Mutating a helical minibinder against mouse metalloproteinase inhibitor 1

An arginine on a target loop stood out at this site, flanked by two aromatic rings from the binder and paired with one of its glutamates. The target was the NTR domain of mouse metalloproteinase inhibitor 1, and the binder was an 83-residue minibinder that met it with two helices. Every structure and every effect on binding described here was a computed estimate, plausible but never measured.

Target sequence: CSCAPPHPQTAFCNSDLVIRAKFMGSPEINETTLYQRYKIKMTKMLKGFKAVGNAADIRYAYTPVMESLCGYAHKSQNRSEEFLITGRLRNGNLHISACSFLVPWRTLSPAQQRAFSKTYSAGC

Starting binder: GIIEQIAQLEELQLVFDEYWRWFDRRNNRLQRQLRRAERAGDERRARRVRRQLEELEREAQRVDRPHDELLAEKEGLEAQLQQ

In silico complex, binder last:
Amino acid sequence: CSCAPPHPQTAFCNSDLVIRAKFMGSPEINETTLYQRYKIKMTKMLKGFKAVGNAADIRYAYTPVMESLCGYAHKSQNRSEEFLITGRLRNGNLHISACSFLVPWRTLSPAQQRAFSKTYSAGC
Amino acid sequence: GIIEQIAQLEELQLVFDEYWRWFDRRNNRLQRQLRRAERAGDERRARRVRRQLEELEREAQRVDRPHDELLAEKEGLEAQLQQ
């Protein structure tokens, strides 16, 4: 996979969903579709309120199984850490990739945390 | 009101957040113990630690559902607020 995550402002503006969420263990793999999904617990939605309807499923993050197709591989077994997750909605499902801006929330500076919570929406 | 209800649910989220921090500490400790037992060839200890990991996971599953229910309720209220 040959991409770099975009600048945070760009990632915010181009994403359908921007959330704070925890990853809740190993992914479920669908060998038929070659997608996998991580169970997540979204603790805060920062963007996507208008895109989310009753059909949206924010309990999982879907990604290709193969890294050659830019599948995201989550490395930690910890369940307590919040991540800043950006992604797209496809058929009501959150899709992420290795190219998504996706980092532990605690690694963001206070200014970036405020930006994702408030400021970036104005710059779109 | 909806805003007050969301704030109450967010306070309850802190209890679940603390549980998952505790879960991570215990899970990591047991995983280290398992690796040590396996490297030492201590199969009795390895089996004991695997049972402890299974018990921890069963407990976590019992916490997982109430946590999901709280988050689903919060999401519903947030959707109402955005209408």

That arginine was target R79. Binder W20 and F23, on helix 1, lay against it, and binder E57, on helix 2, supplied the salt bridge. Binder D24 and N28 hydrogen bonded to the same loop. Further along, helix 2 crossed a strand bearing target K39, K41, M42 and T43 and ended beside target F49. This design was the first reference. Each mutant was built from the current reference and replaced it only if predicted to bind better.

Scoring of F23Y with G76S placed the mutant far below the reference in predicted binding. Binder F23 had rested against target R79, while binder G76, on helix 2, had no lasting contact. The mutant could not be placed reliably on the target, so this result alone could not assign the loss to either mutation.

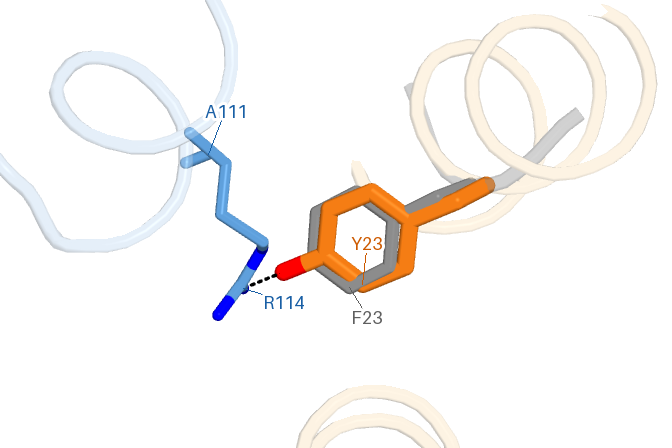
F23Y with target A111 and R114, the old binder overlaid on the new pose; the old side chain is gray, the new one orange and target residues blue. These views use one predicted model apiece and draw its polar contacts as dashes; the description keeps to bonds found in a majority of the models.

Checked in silico, D64W looked like a large downgrade. Binder D64, on helix 2, had formed salt bridges with target K39 and K41, and its backbone had hydrogen bonded to K41. With tryptophan there, no trustworthy pose emerged. A small acid suits a pair of lysines, so the lost charge, the added bulk or both were likely responsible.

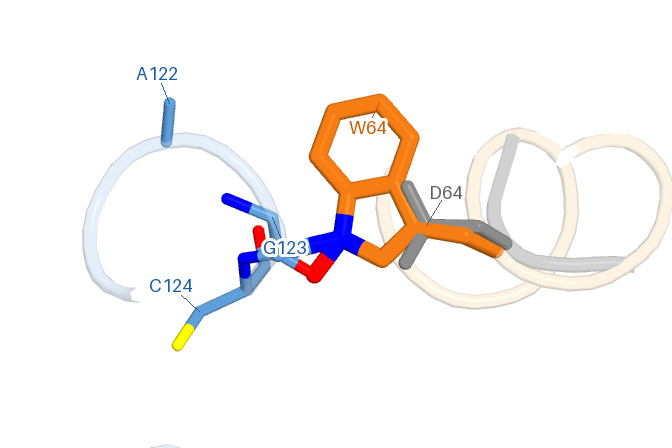
D64W with target A122, G123 and C124, the old binder overlaid on the new pose.

Binding was evaluated for Q13N, which was predicted to hurt it badly. Binder Q13, on helix 1, had only grazed target T43. The shorter asparagine held no steady contact, and the binder took up a different pose. The loss of so faint a contact did not explain so large an effect.

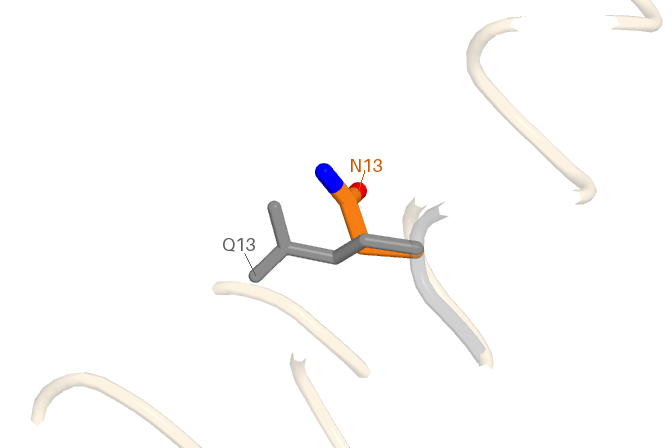
Q13N, the old binder overlaid on the new pose, with no target residue near enough to draw.

Variant E75D behaved in the model as a binder about equivalent to the reference. Binder E75, on helix 2, had leaned on target M42, whereas the aspartate lay against target A55. Both partners are nonpolar and offer a carboxylate no complementary charge, which may be why neither acid had the advantage.

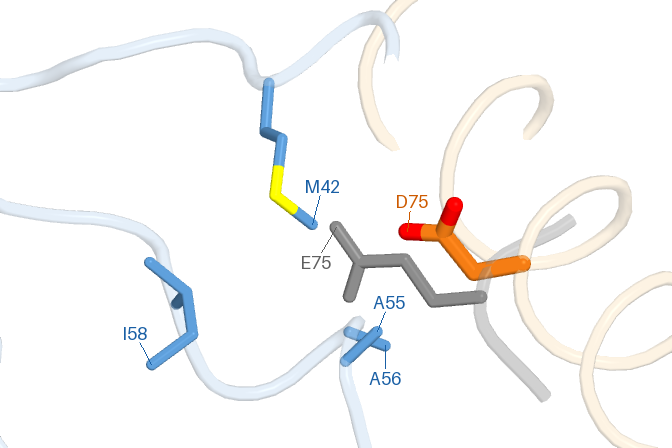
E75D with target M42, A55, A56 and I58.

All told, the mutant carrying E54R and Q61E was expected to bind much as the reference did. Neither helix 2 position engaged the target before or after, which probably let the binder absorb both changes of charge.

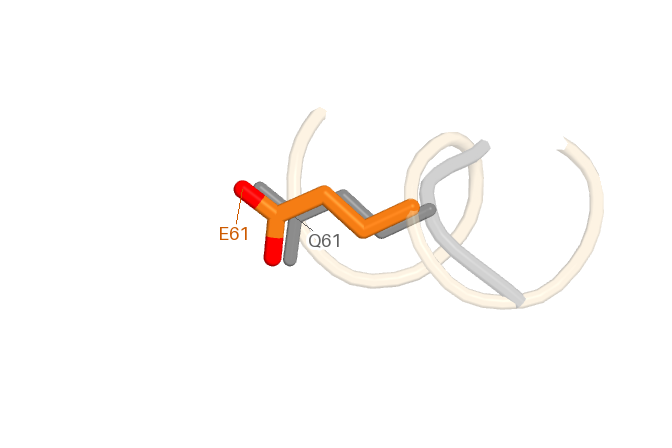
Q61E, with no target residue near enough to draw.

By the model's reckoning, D17Q with H67Q made a far weaker binder than the reference. Binder D17, on helix 1, had formed a salt bridge with target K22, and binder H67, on helix 2, had pressed against target K41. The mutant found no dependable placement. Glutamine supplies neither the charge nor the ring, but which loss mattered more remained unresolved.

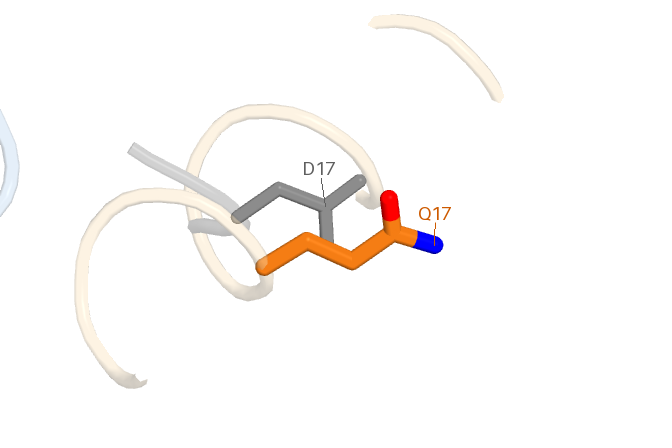
D17Q, the old binder overlaid on the new pose, with no target residue within drawing range.

Scoring of F23Y alone put its predicted binding far below the reference. The tyrosine still lay against target R79, but binder D24 no longer did. The hydrogen bonds from binder N28 to target N78 and from the backbone of binder D64 to target K41 also disappeared. The added hydroxyl apparently unsettled the fit well beyond its own position, and it could have accounted for the earlier loss without any help from G76S.

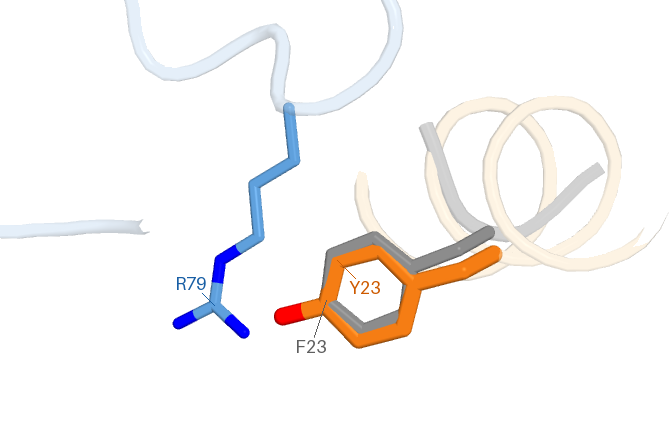
F23Y with target R79.

Checked in silico, E57Q with Q82M looked like a severe downgrade. Binder E57 had paired with target R79, and binder Q82, at the end of helix 2, had touched target F49. The mutant's pose was too uncertain to read. Removing the arginine's counter-charge was a plausible cause, though neither mutation was tried separately.

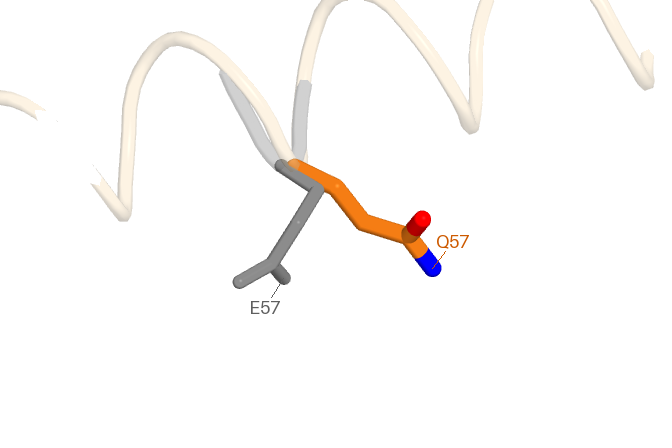
E57Q, the old binder overlaid on the new pose, with no target residue close enough to show.

Binding was evaluated for W20S, and the prediction fell steeply. The indole of binder W20 had spread across target M24, R79 and S80, and with serine the model could not settle on a complex. Serine is far too small to cover that surface, so the ring's broad contact with the methionine and arginine probably helped anchor helix 1.

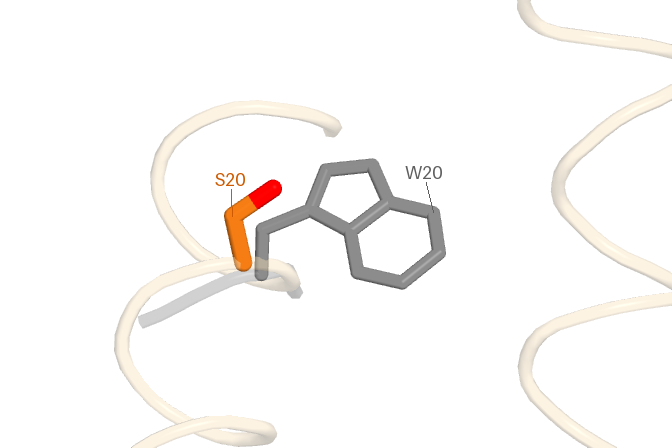
W20S, the old binder overlaid on the new pose, with no target residue near enough to draw.

Variant Q82V behaved in the model as a slightly improved binder. Like the glutamine before it, binder V82 sat against target F49. The partner was unchanged, so the small gain may have come from offering a nonpolar side chain to an aromatic ring. Q82V was carried forward in the new reference.

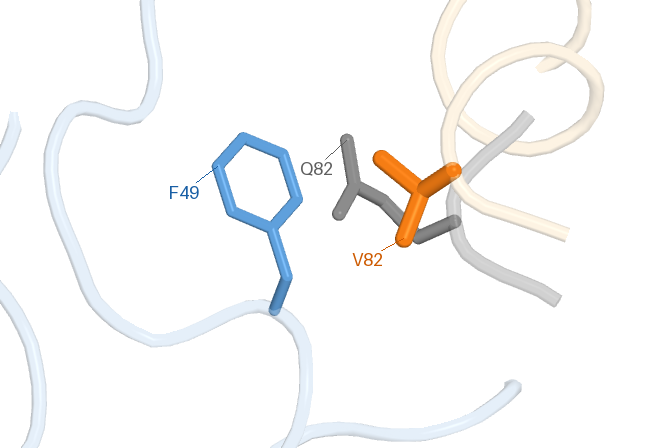
Q82V with target F49.

All told, the Q13E variant was predicted to bind more weakly than this reference. Glutamate brushed target T43 just as glutamine had. Elsewhere, packing appeared between binder D24 and target S80, binder L71 and target T43, and binder E78 and target F49. These added contacts did not explain the decline, and the mutation was not kept.

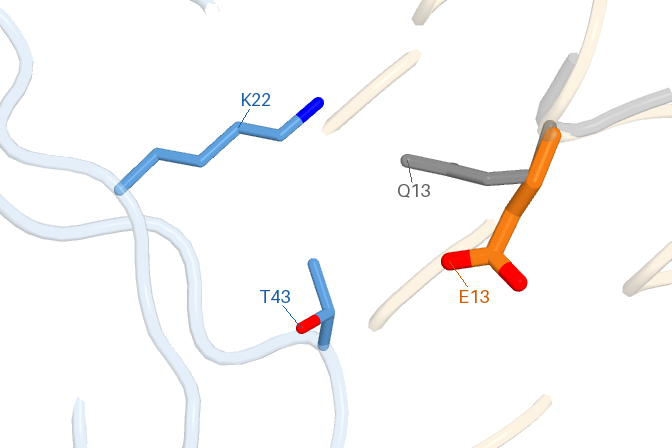
Q13E with target K22 and T43.

By the model's reckoning, L71Y was a far weaker binder than the reference. Binder L71, on helix 2, had lain along target K41, while the tyrosine reached target M42, T43, A55 and A56 instead. Other contacts formed, including a hydrogen bond from binder N27 to target Q77. However, binder N28 lost its hydrogen bond to target N78, binder K74 lost its bond to the backbone of target T43, and binder E75 left target M42. The larger ring seemed to win its contacts by displacing others.

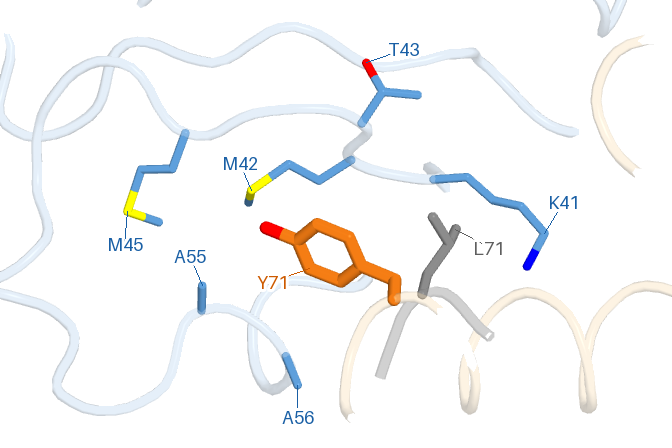
L71Y with target K41, M42, T43, M45, A55 and A56.

Scoring of E75W placed it above the reference in predicted binding. Where the glutamate had met only target M42, the tryptophan hydrogen bonded to that residue's backbone and covered target M42, T43, K44, M45, A55 and A56. This largely nonpolar patch between strand and helix probably suited a hydrophobic side chain better than an acid. Binder E10 gained a salt bridge to target K44 as binder E78 lost one, and binder N27 and Q31 gained hydrogen bonds to target Q77. Binder D24 stopped packing against target R79, and binder V82 came away from target F49. E75W joined Q82V in the reference.

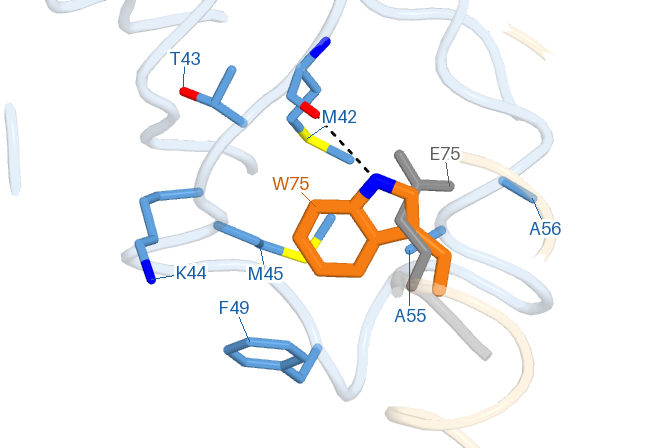
E75W with target M42, T43, K44, M45, F49, A55 and A56.

Checked in silico, the reversion V82Q looked like a wash. With binder W75 present, neither residue at position 82 held the target steadily, which suggested that valine helped only when it reached target F49. The hydrogen bond from binder Q31 to target Q77 vanished at no evident cost. The reference kept V82.

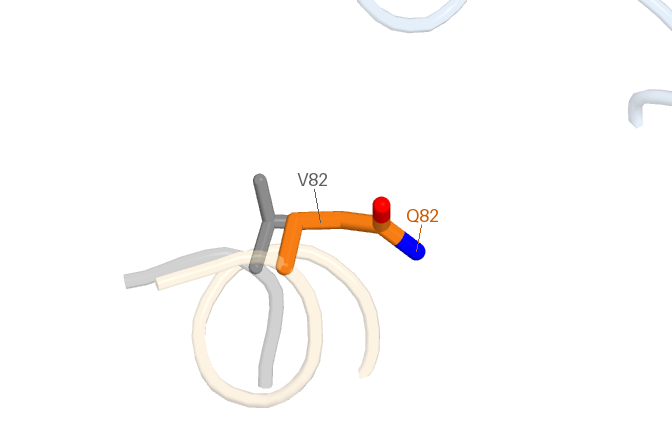
V82Q, with no target residue close enough to show.

Binding was evaluated for E54R alone, which neither helped nor hurt appreciably in the prediction. Binder position 54 again made no lasting contact with either charge, in agreement with the earlier double mutant.

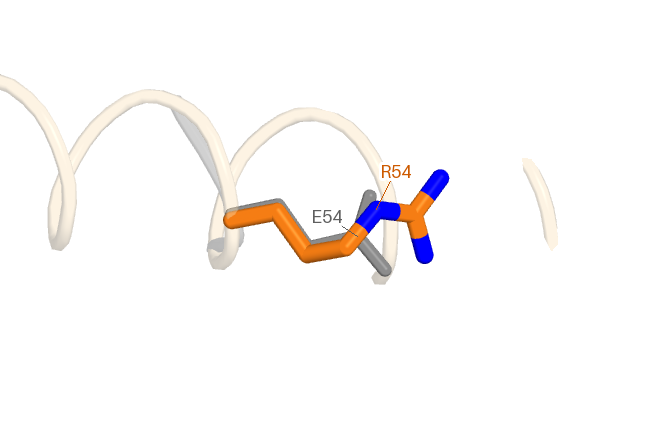
E54R, with no target residue within drawing range.

Variant Q13E, now built on the W75 reference, behaved in the model as a roughly equivalent binder. Binder position 13 still only skimmed target T43. Binder V82 returned to target F49, while binder N27 and Q31 let go of target Q77. The earlier penalty did not recur, so the effect of this mutation apparently depended on the surrounding sequence.

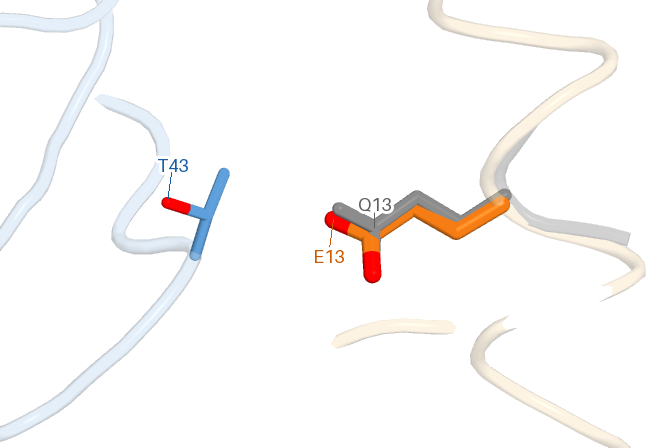
Q13E with target T43.

All told, the D68N variant was expected to bind about as well as the reference. Binder D68, on helix 2, had formed salt bridges with target K39 and K41. The asparagine instead hydrogen bonded to target K41 and touched target R59. Binder E10 lost its salt bridge to target K44, and the bonds to target Q77 were lost too. A similarly sized amide may have sufficed because binder D64 still supplied an acid for the lysine pair.

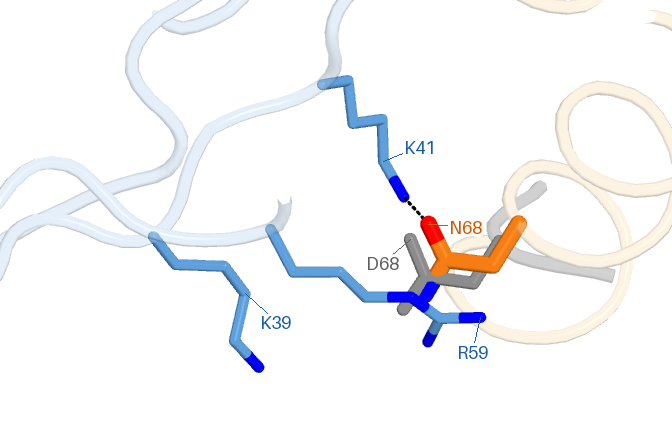
D68N with target K39, K41 and R59.

By the model's reckoning, R21D was about as good a binder as the reference. Binder R21, on helix 1, had rested on target S80, and the aspartate hydrogen bonded to it. A neutral serine can partner either charge, which probably made the reversal tolerable. The links from binder E10 to target K44 and from binder N27 and Q31 to target Q77 again dropped out, suggesting that they contributed little.

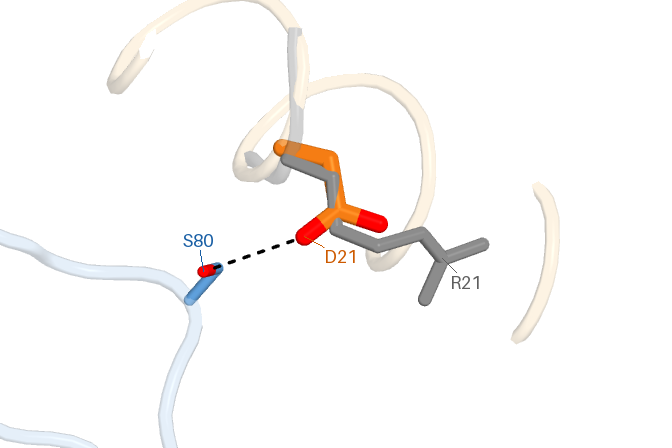
R21D with target S80.

Scoring of Q13E with W75L placed the mutant above the reference in predicted binding. Binder E13 remained at the fringe of target T43. The leucine gave up tryptophan's backbone hydrogen bond and covered a smaller area, comprising target M42, K44 and A55. Around it, binder L71 gained contact with target T43, and binder E78 lay against target K44 and formed a salt bridge with it. The bonds to target Q77 were lost. Since Q13E alone had been neutral on this reference, the gain probably came from the leucine, perhaps by letting helix 2 seat more closely, although a joint effect could not be excluded. Both mutations were kept.

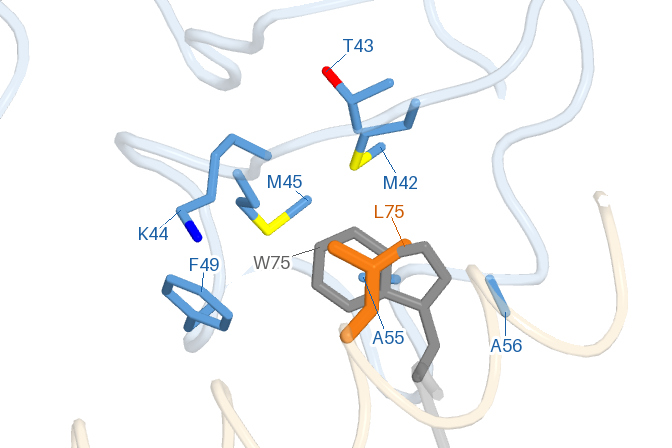
W75L with target M42, T43, K44, M45, F49, A55 and A56.

This mutant was the best design overall. It differed from the start by Q13E, E75L and Q82V, was predicted to bind far better, and had a confidently modelled interface.

Final binder: GIIEQIAQLEELELVFDEYWRWFDRRNNRLQRQLRRAERAGDERRARRVRRQLEELEREAQRVDRPHDELLAEKLGLEAQLVQ

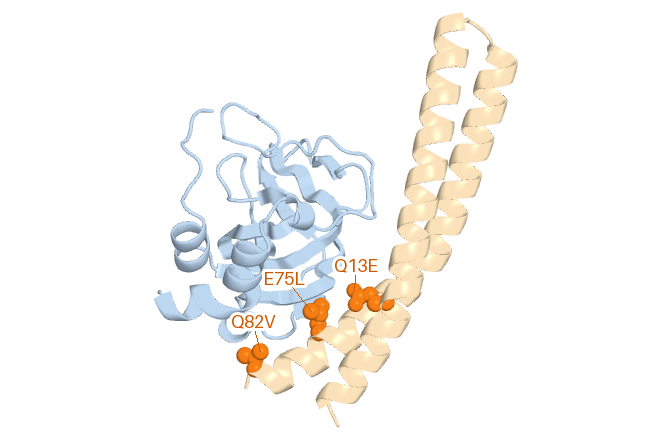
The whole final complex, with the target pale blue, the binder pale orange and the side chains that differ from the start as orange spheres.

Taken together, the predictions favored a binder that held both the target's R79 loop and its lysine-rich strand. At the loop, they favored a large aromatic residue at binder position 20 and phenylalanine, with no added hydroxyl, at 23. Binder D24 and N28 supplied hydrogen bonds there but were never mutated. Acids at binder positions 57 and 17, facing target R79 and K22 respectively, looked worth keeping, as did binder H67 against target K41, although that evidence came only from double mutants.

Along the strand, the predictions favored an acid at binder position 64 for target K39 and K41, and leucine at binder position 71. Binder position 75 offered the clearest gain, with a hydrophobic residue against target M42, K44 and A55. Tryptophan surpassed glutamate there, and leucine, in the company of binder E13, did better still. Valine at binder position 82 added a little, apparently when it could reach target F49. Binder positions 21, 54, 61 and 68 tolerated the charge changes tried. The predictions argued against shrinking binder W20, putting bulky aromatics at binder positions 64 or 71, and placing asparagine at binder position 13. A wider footprint for a single side chain was no reliable guide to stronger predicted binding.